The target is a protease from Corallococcus, with the sequence: MFVLLALGLGSAGCSAPNHQPIIHAGPRPLGSPSTPGGLKFEEGTVIQLQLEVTDEDNDEIFYRWSQQPPNPAGVFSDPHTATPTWTVPAPPDDPNQSILLYVEVEDHNGGVLVGQSPSLYILPKQQ

The starting binder is a nanobody (VHH) of 119 residues: EVQLVESGGGLVQPGGSLTLSCAASGFTFSLNYMAWYRQAPGKKRELVAGIYNGGSTRYMDSVKGRFTISRDNAKNSVYLQMNSLRAEDTAVYYCATLIWIDDDQETVWGQGTLVTVSS

Modelled complex:
């Protein structure tokens, strides 16, 4: 693979093909292990999400967070930022149903990658 | 070892149809996001369609209504049904999924299958 940075010299030059953004250190709850095992959170917990992204082309990066399945719905503080919080919803009827958080990472040049959190399981609120 | 093997590409006339297939191994297929990307000559690889672990789907605007992504968890396979093909759909199509390497998540690509739409 061959990458050349475009220079802002005002001349028409060959530029390298754009590359996708690179996702580092996430998406996951801050401080959680990166292993594939499920993570458990009590209903109502406010989870700080961790995500680091670099773009070899230095493009501006846009974010879109979502969850699957969409219900029971938690609440993102701002689904269009790199590191929102997510407030854990009430548990699903099936206690073994996991929730996965997804982030779509897009540059303005049509590069899109998707990140996927570890499986999240919801514990009922104590008391 | 994670492996993704695409098939089903070929030469087709505008307005025609193709079905792409991707056989996957080396990870827990039913828990993973699966996607199709494409790359035309001189262009950035772009997301065409994605399918989440629960079966929900998402499409780039230019293919909505023409392309359908689906998965068969029993066969560890993901498919892309492409209808009403246009010349601008000509590209190498890549199956993709996600793996964790320590704290990093990486996209894993297949070798690609060429789709050529030409009269």
């Amino acid at each position: 693979m061959f990458v050349l940075l475009a220079l802002g010299l005002g001349s028409a030059g060959c530029s390298a093909p754009n590359h996708q953004p690179i996702i580092h250190a996430g998406p996951r709850p801050l401080g959680s292990p990166s292993t594939p095992g499920g993570l458990k959170f009590e209903e109502g917990t406010v989870i700080q999400l961790q995500l680091e992204v670099t773009d070899e082309d230095n493009d501006e990066i846009f974010y879109r967070w979502s969850q699957q399945p969409p219900n029971p719905a938690g609440v993102f503080s701002d689904p269009h930022t790199a590191t929102p919080t997510w407030t854990v919803p009430a548990p699903p009827d099936d206690p073994n149903q996991s929730i996965l958080l997804y982030v779509e990472v897009e540059d303005h040049n049509g590069g899109v990658l998707v990140g996927q959190s570890p499986s999240l399981y919801i514990l009922p609120k104590q008391q | 070892e994670v492996q993704l093997v695409e098939s089903g590409g070929g030469l087709v006339q505008p307005g025609g149809s193709l079905t792409l297939s991707c056989a996957a191994s080396g990870f827990t297929f039913s828990l993973n996001y699966m996607a199709w990307y494409r790359q035309a000559p001189g262009k950035k690889r772009e997301l065409v369609a994605g399918i989440y672990n629960g079966g929900s789907t998402r499409y780039m605007d230019s293919v909505k209504g023409r392309f359908t992504i689906s998965r068969d968890n029993a066969k560890n396979s993901v498919y892309l049904q492409m209808n009403s093909l246009r010349a601008e759909d000509t590209a190498v199509y890549y199956c993709a999924t996600l793996i964790w390497i320590d704290d990093d998540q990486e996209t894993v690509w297949g070798q690609g299958t060429l789709v050529t739409v030409s009269s």

The site is centred on the target strand that runs through V112, L113, V114, G115 and Q116. Nearby strands carry Q68, Y102, E104 and I23, and a loop supplies G26, R28 and S34. The binder's CDR1 and CDR2 lie toward target Y102, its CDR3 spans target Q116 and the G26 loop, and its framework covers target V112 and L113. Numbering is sequential along each chain and follows no antibody scheme. All structures and outcomes here are computed predictions, and no binding has been measured. Each variant is made from, and compared with, the best design so far, called the parent sequence.

Against the parent sequence, N53L with D103W likely loses heavily on binding. In CDR2, N53 lies against target L100 and hydrogen bonds to target Y102, while D103 in CDR3 forms a salt bridge with target R28 and a hydrogen bond to target S34. The variant cannot be placed reliably. Large hydrophobic residues plausibly suit these polar partners poorly, but the two edits cannot be judged separately.

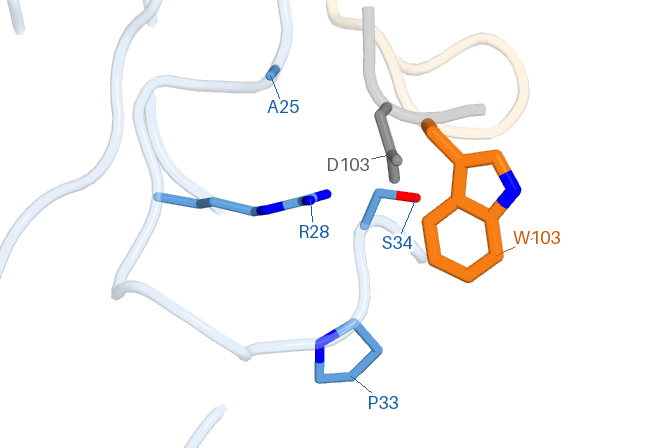
D103W is laid onto the parent's pose near target R28 and S34, with the old side chain gray, the new one orange and target residues blue. The close-ups each come from a single predicted structure, whose polar contacts are dashed; the text goes by what most predictions agree on, which may be fewer bonds.

What is modeled next is Y33R with N53E, and it appears to impair binding severely. Y33 in CDR1 rests on target Y102 and V114, and binder N53 also meets Y102. No dependable pose emerges, so it is only an inference that this uncharged patch accommodates the new charges badly.

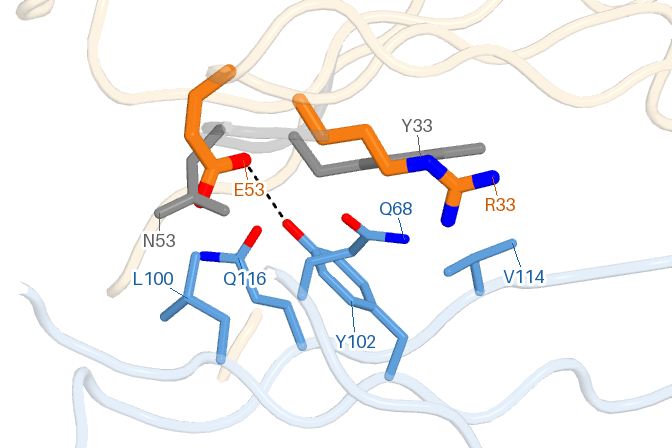
Y33R and N53E are shown with target L100, Y102, V114 and Q116.

By the model's reckoning, the variant with L98D and Q105V is a far weaker binder than the parent sequence. Both original CDR3 residues lie against target G115 and Q116, and Q105 hydrogen bonds to the Q116 backbone. The variant's placement is uncertain. Burying a carboxylate, removing that hydrogen bond, or both could be responsible.

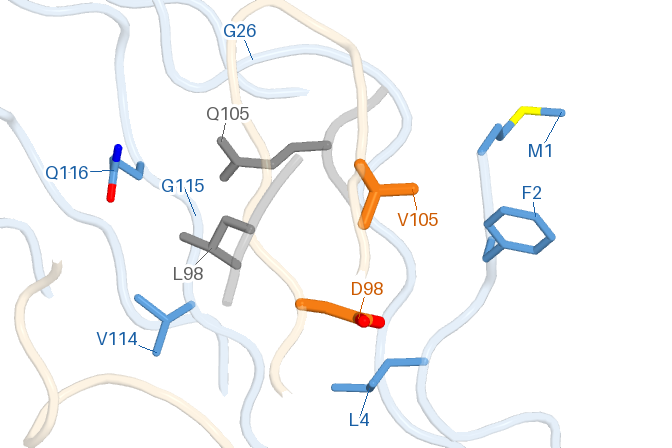
L98D and Q105V are shown with target G26, V114, G115 and Q116.

The predicted effect of S56I with T107V on affinity is beneficial. In CDR2, isoleucine leans on target Q68, where serine made a hydrogen bond. In CDR3, valine settles against target L113, which threonine only grazed. Added nonpolar contact may outweigh the loss of contacts between binder Y37 and target L113 and between binder K44 and target H19, although neither edit is isolated here. Both are carried forward.

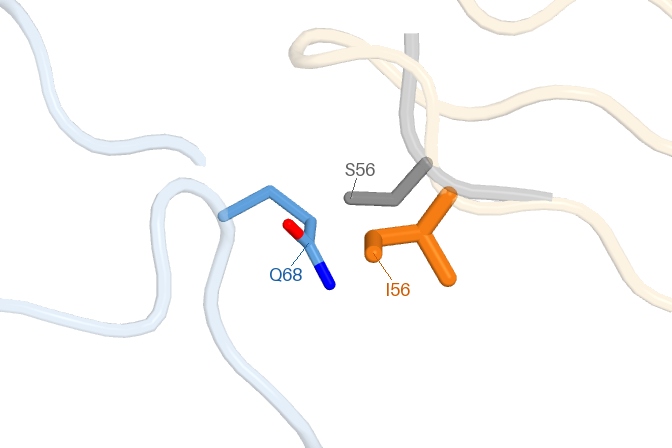
S56I is shown beside target Q68.

Against the target, the L98P form is expected to perform better than the parent sequence. Leucine sits against target G115 and Q116, whereas proline only brushes V114 and Q116. Nearby, however, binder W100 gains a hydrogen bond to the target's Q116 backbone. Proline restricts backbone rotation, so it may help by shaping CDR3. The edit is kept.

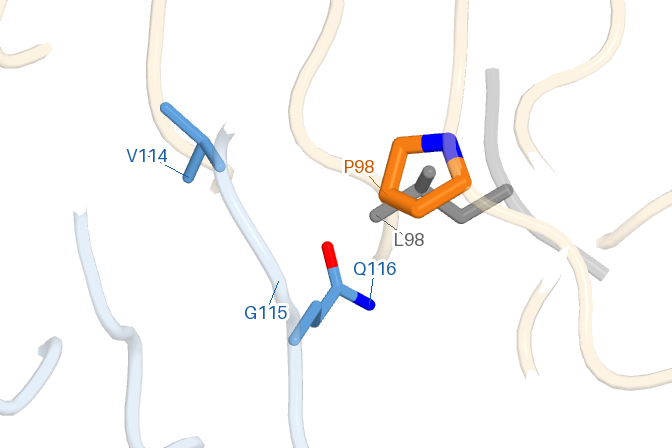
L98P is shown with target V114, G115 and Q116.

N53G with D103Q is flagged for a possible loss of predicted affinity. Glycine gives up the hydrogen bond to target Y102, and Q103 rests on target S34 without the salt bridge to R28. Binder L31 also loses its backbone hydrogen bond to target Q116. The missing charge pair is a plausible cause, but the glycine may contribute too.

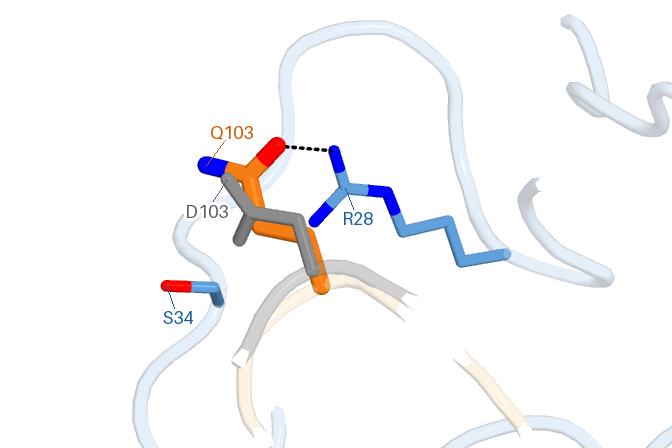
D103Q is shown with target R28 and S34.

Compared with the parent sequence, Q105D likely loses on binding by a wide margin. Glutamine contacts target G115 and hydrogen bonds to the Q116 backbone, while aspartate turns to the backbone of target G26. Binder W100 loses its own contact with G26, and binder D103 loses its salt bridge to target R28. A short, charged side chain here seems to disturb its CDR3 neighbours.

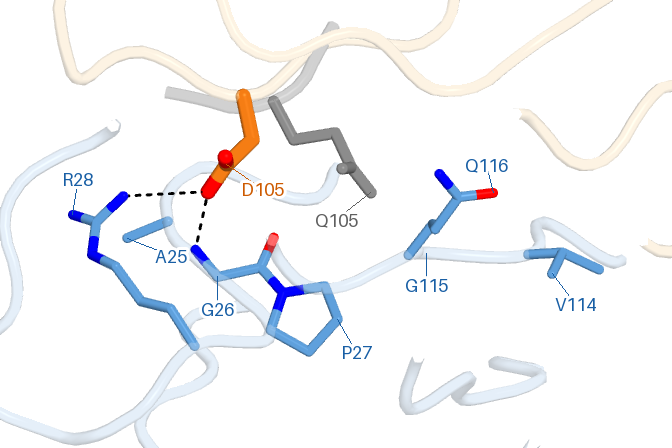
Q105D is shown with target G26, R28, G115 and Q116.

When W100Q and Q105F are modeled together, they appear to impair binding. Tryptophan spreads over target G26, P27, R28, S34 and P118 and hydrogen bonds to the Q116 backbone, whereas glutamine offers just a hydrogen bond to the G26 backbone. F105 trades its predecessor's hydrogen bond for contact with target I23 and G26, keeping G115. Loss of the broad indole surface is the likelier explanation, though it is not tested alone.

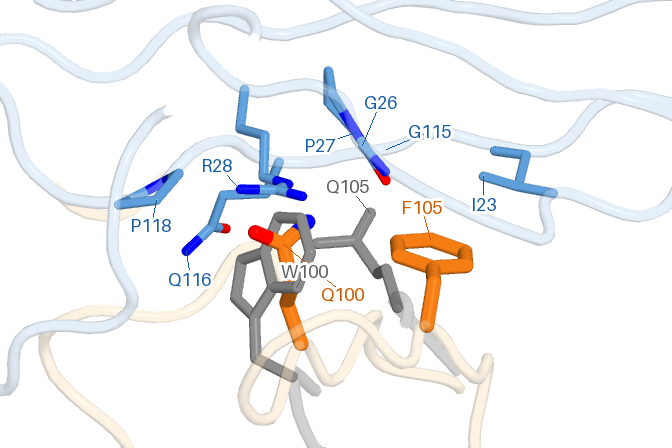
W100Q and Q105F are shown with target I23, G26, P27, G115 and P118.

The model rates the N32S variant about as good a binder as the parent sequence. N32 in CDR1 hydrogen bonds to target Q116, which the shorter serine scarcely reaches. That bond apparently adds little, perhaps because water can replace it. The parent sequence keeps N32.

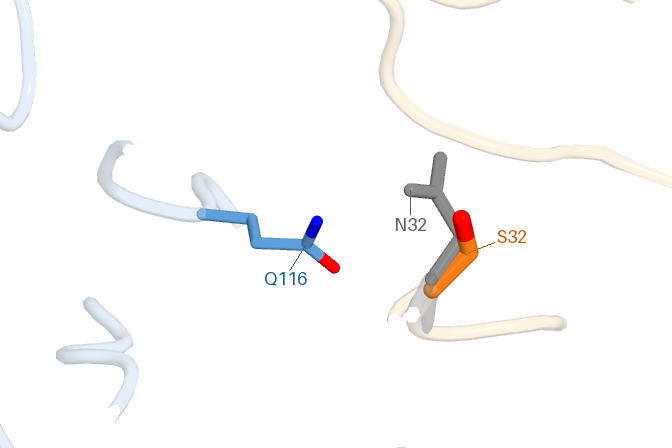
N32S is shown beside target Q116.

For Q105M, the computed effect on affinity is favourable. Methionine forgoes the hydrogen bond to the target's Q116 backbone, stays against G115 and reaches I23. Binder P98 and W100 gain contact with target Q116 and S117 respectively, while binder L31, N53 and I56 lose contacts. A flexible nonpolar chain of about glutamine's length probably suits the hydrocarbon side chain of target I23. The edit joins the parent sequence.

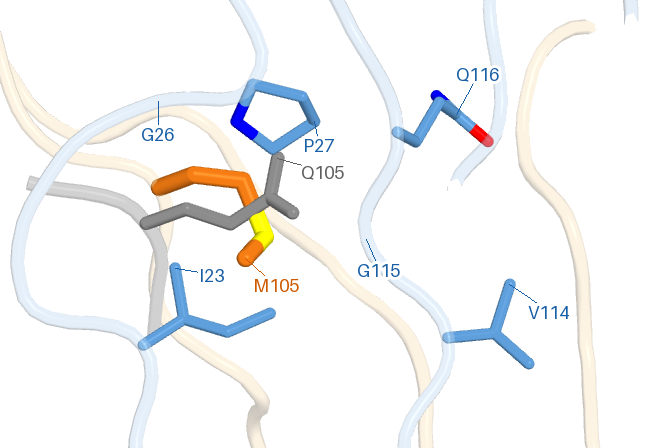
Q105M is shown with target I23, G115 and Q116.

The V107T form, a reversion, is predicted to perform on a par with the parent sequence. Threonine again only skims target L113, and binder M105 gains contact with target Q116. Valine's closer fit thus seems dispensable. This hints that S56I mattered more in the earlier pair, although the background has since changed. V107 stays.

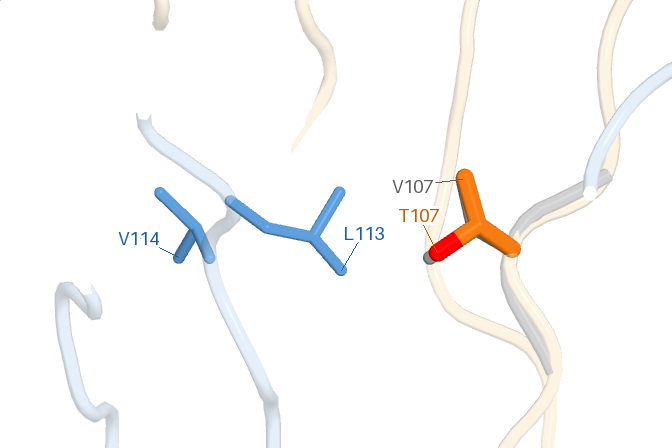
V107T is shown with target L113 and V114.

The prediction for Y33F with R58E flags a possible affinity loss. Phenylalanine preserves tyrosine's contacts with target Y102, V114 and Q116. In CDR2, R58 pairs with target E104 while lying near the like charge of target R64, and E58 inverts this arrangement, pairing with R64 and lying near E104. Each arrangement has both attraction and repulsion, so the contacts do not explain the result or assign it to either edit.

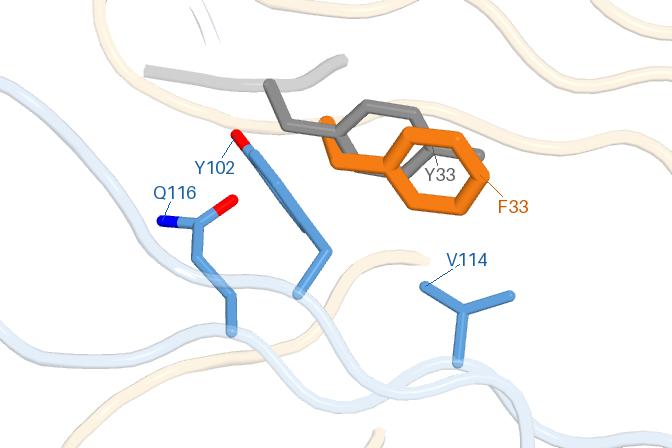
Y33F is shown with target Y102, V114 and Q116.

Against the parent sequence, the reversion P98L likely loses on binding. Proline contacts target Q116, while leucine covers V114, G115 and Q116 and adds a backbone hydrogen bond. Yet binder M105 leaves target I23, and binder Y37 loses its hydrogen bond to the target's V112 backbone. This supports the inference that proline acts by positioning other residues.

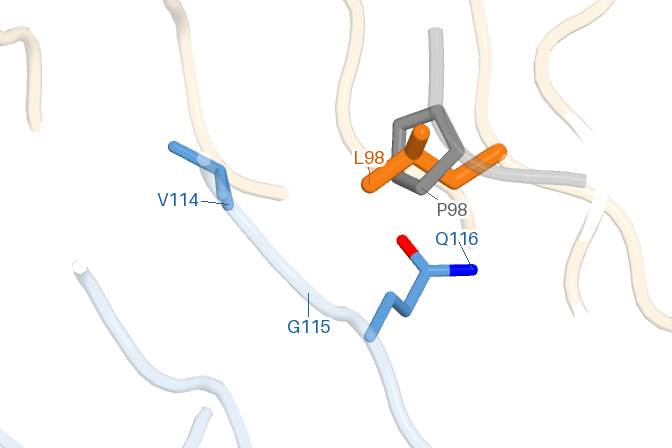
P98L is shown with target V114, G115 and Q116.

As modeled, D102Q appears to leave binding essentially unaffected. D102 in CDR3 hydrogen bonds to target S34 through its backbone, and glutamine makes only a glancing contact there. Neither that bond nor the charge seems important, and the edit is not adopted.

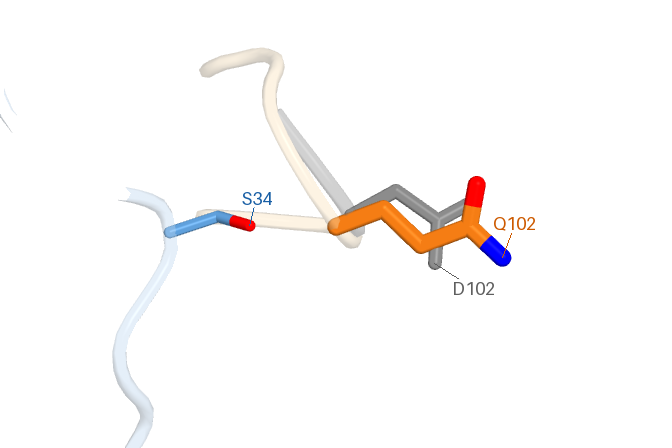
D102Q is shown beside target S34.

By the model's estimate, the Y52S variant binds about as well as the parent sequence. Serine at this CDR2 position still contacts target Q68 and Y102, and binder N53 regains contact with target L100 and Y102, which may compensate for the missing ring. Y52 is retained.

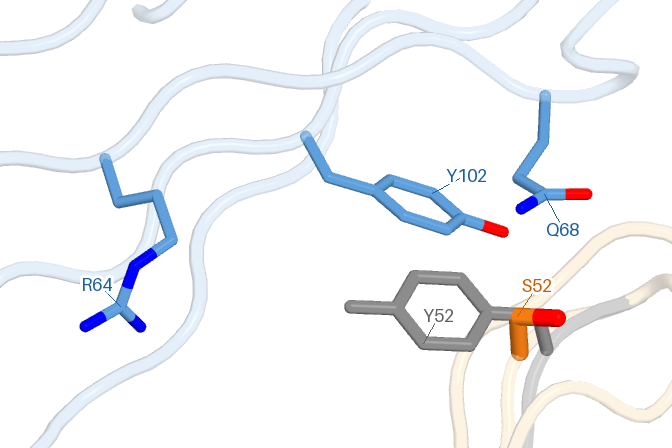
Y52S is shown with target R64, Q68 and Y102.

The expected effect of M105N on affinity is detrimental. Asparagine hydrogen bonds to the target's Q116 backbone and touches P27, but abandons methionine's contacts with I23 and G115. Nonpolar reach appears to be worth more here than the recovered hydrogen bond.

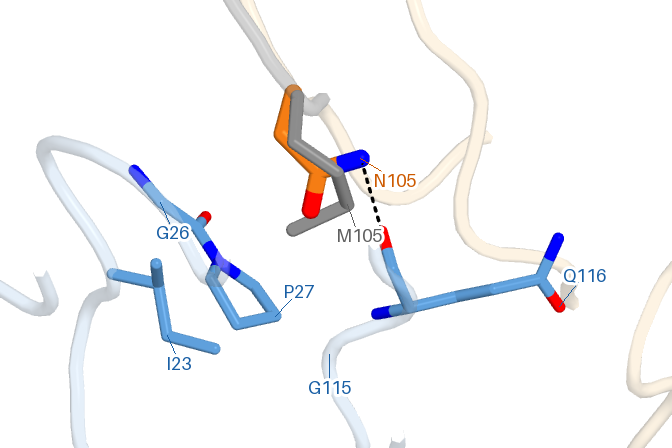
M105N is shown with target I23, P27, G115 and Q116.

The best design overall carries S56I, L98P, Q105M and T107V. It has a confidently modeled interface and is predicted to bind far better than the starting nanobody. Its sequence is: EVQLVESGGGLVQPGGSLTLSCAASGFTFSLNYMAWYRQAPGKKRELVAGIYNGGITRYMDSVKGRFTISRDNAKNSVYLQMNSLRAEDTAVYYCATPIWIDDDMEVVWGQGTLVTVSS

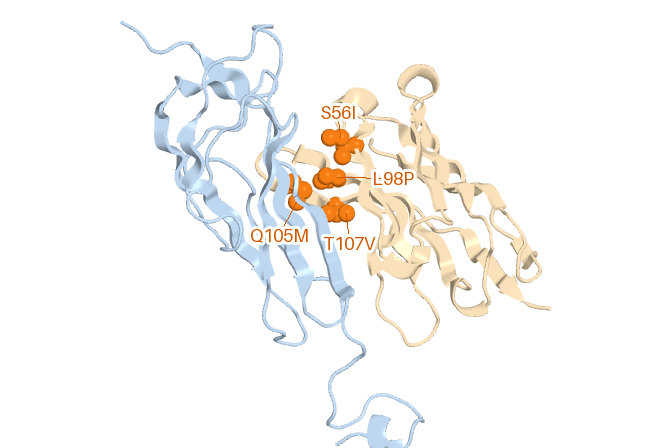
The whole final complex is shown with the target pale blue, the binder pale orange and the side chains that differ from the start as orange spheres.

The predictions favor a binder whose CDR3 fits closely between the target's G115–Q116 segment, I23 and the G26 loop. The clearest preferences are proline over leucine at binder position 98 and a long, flexible, nonpolar methionine at 105, where the shorter polar asparagine and especially aspartate are best avoided. Paired edits suggest, less firmly, keeping a broad aromatic residue at 100, an acid at 103 facing target R28, and no charge at 98.

Elsewhere, the favored designs keep an aromatic ring at binder position 33 against target Y102 and V114, asparagine at 53 and arginine at 58 opposite target E104, although these too are varied only in pairs. Isoleucine at 56 and valine at 107 are favored together, yet 107 also accepts threonine, and positions 32, 52 and 102 tolerate the substitutions tried. Binder framework residues Y37, K44, R45, L47 and W109 contact the target in both the starting and final models but remain untested. On this surface, the predictions reward an edit less for its own added contacts than for how it leaves the rest of CDR3 seated.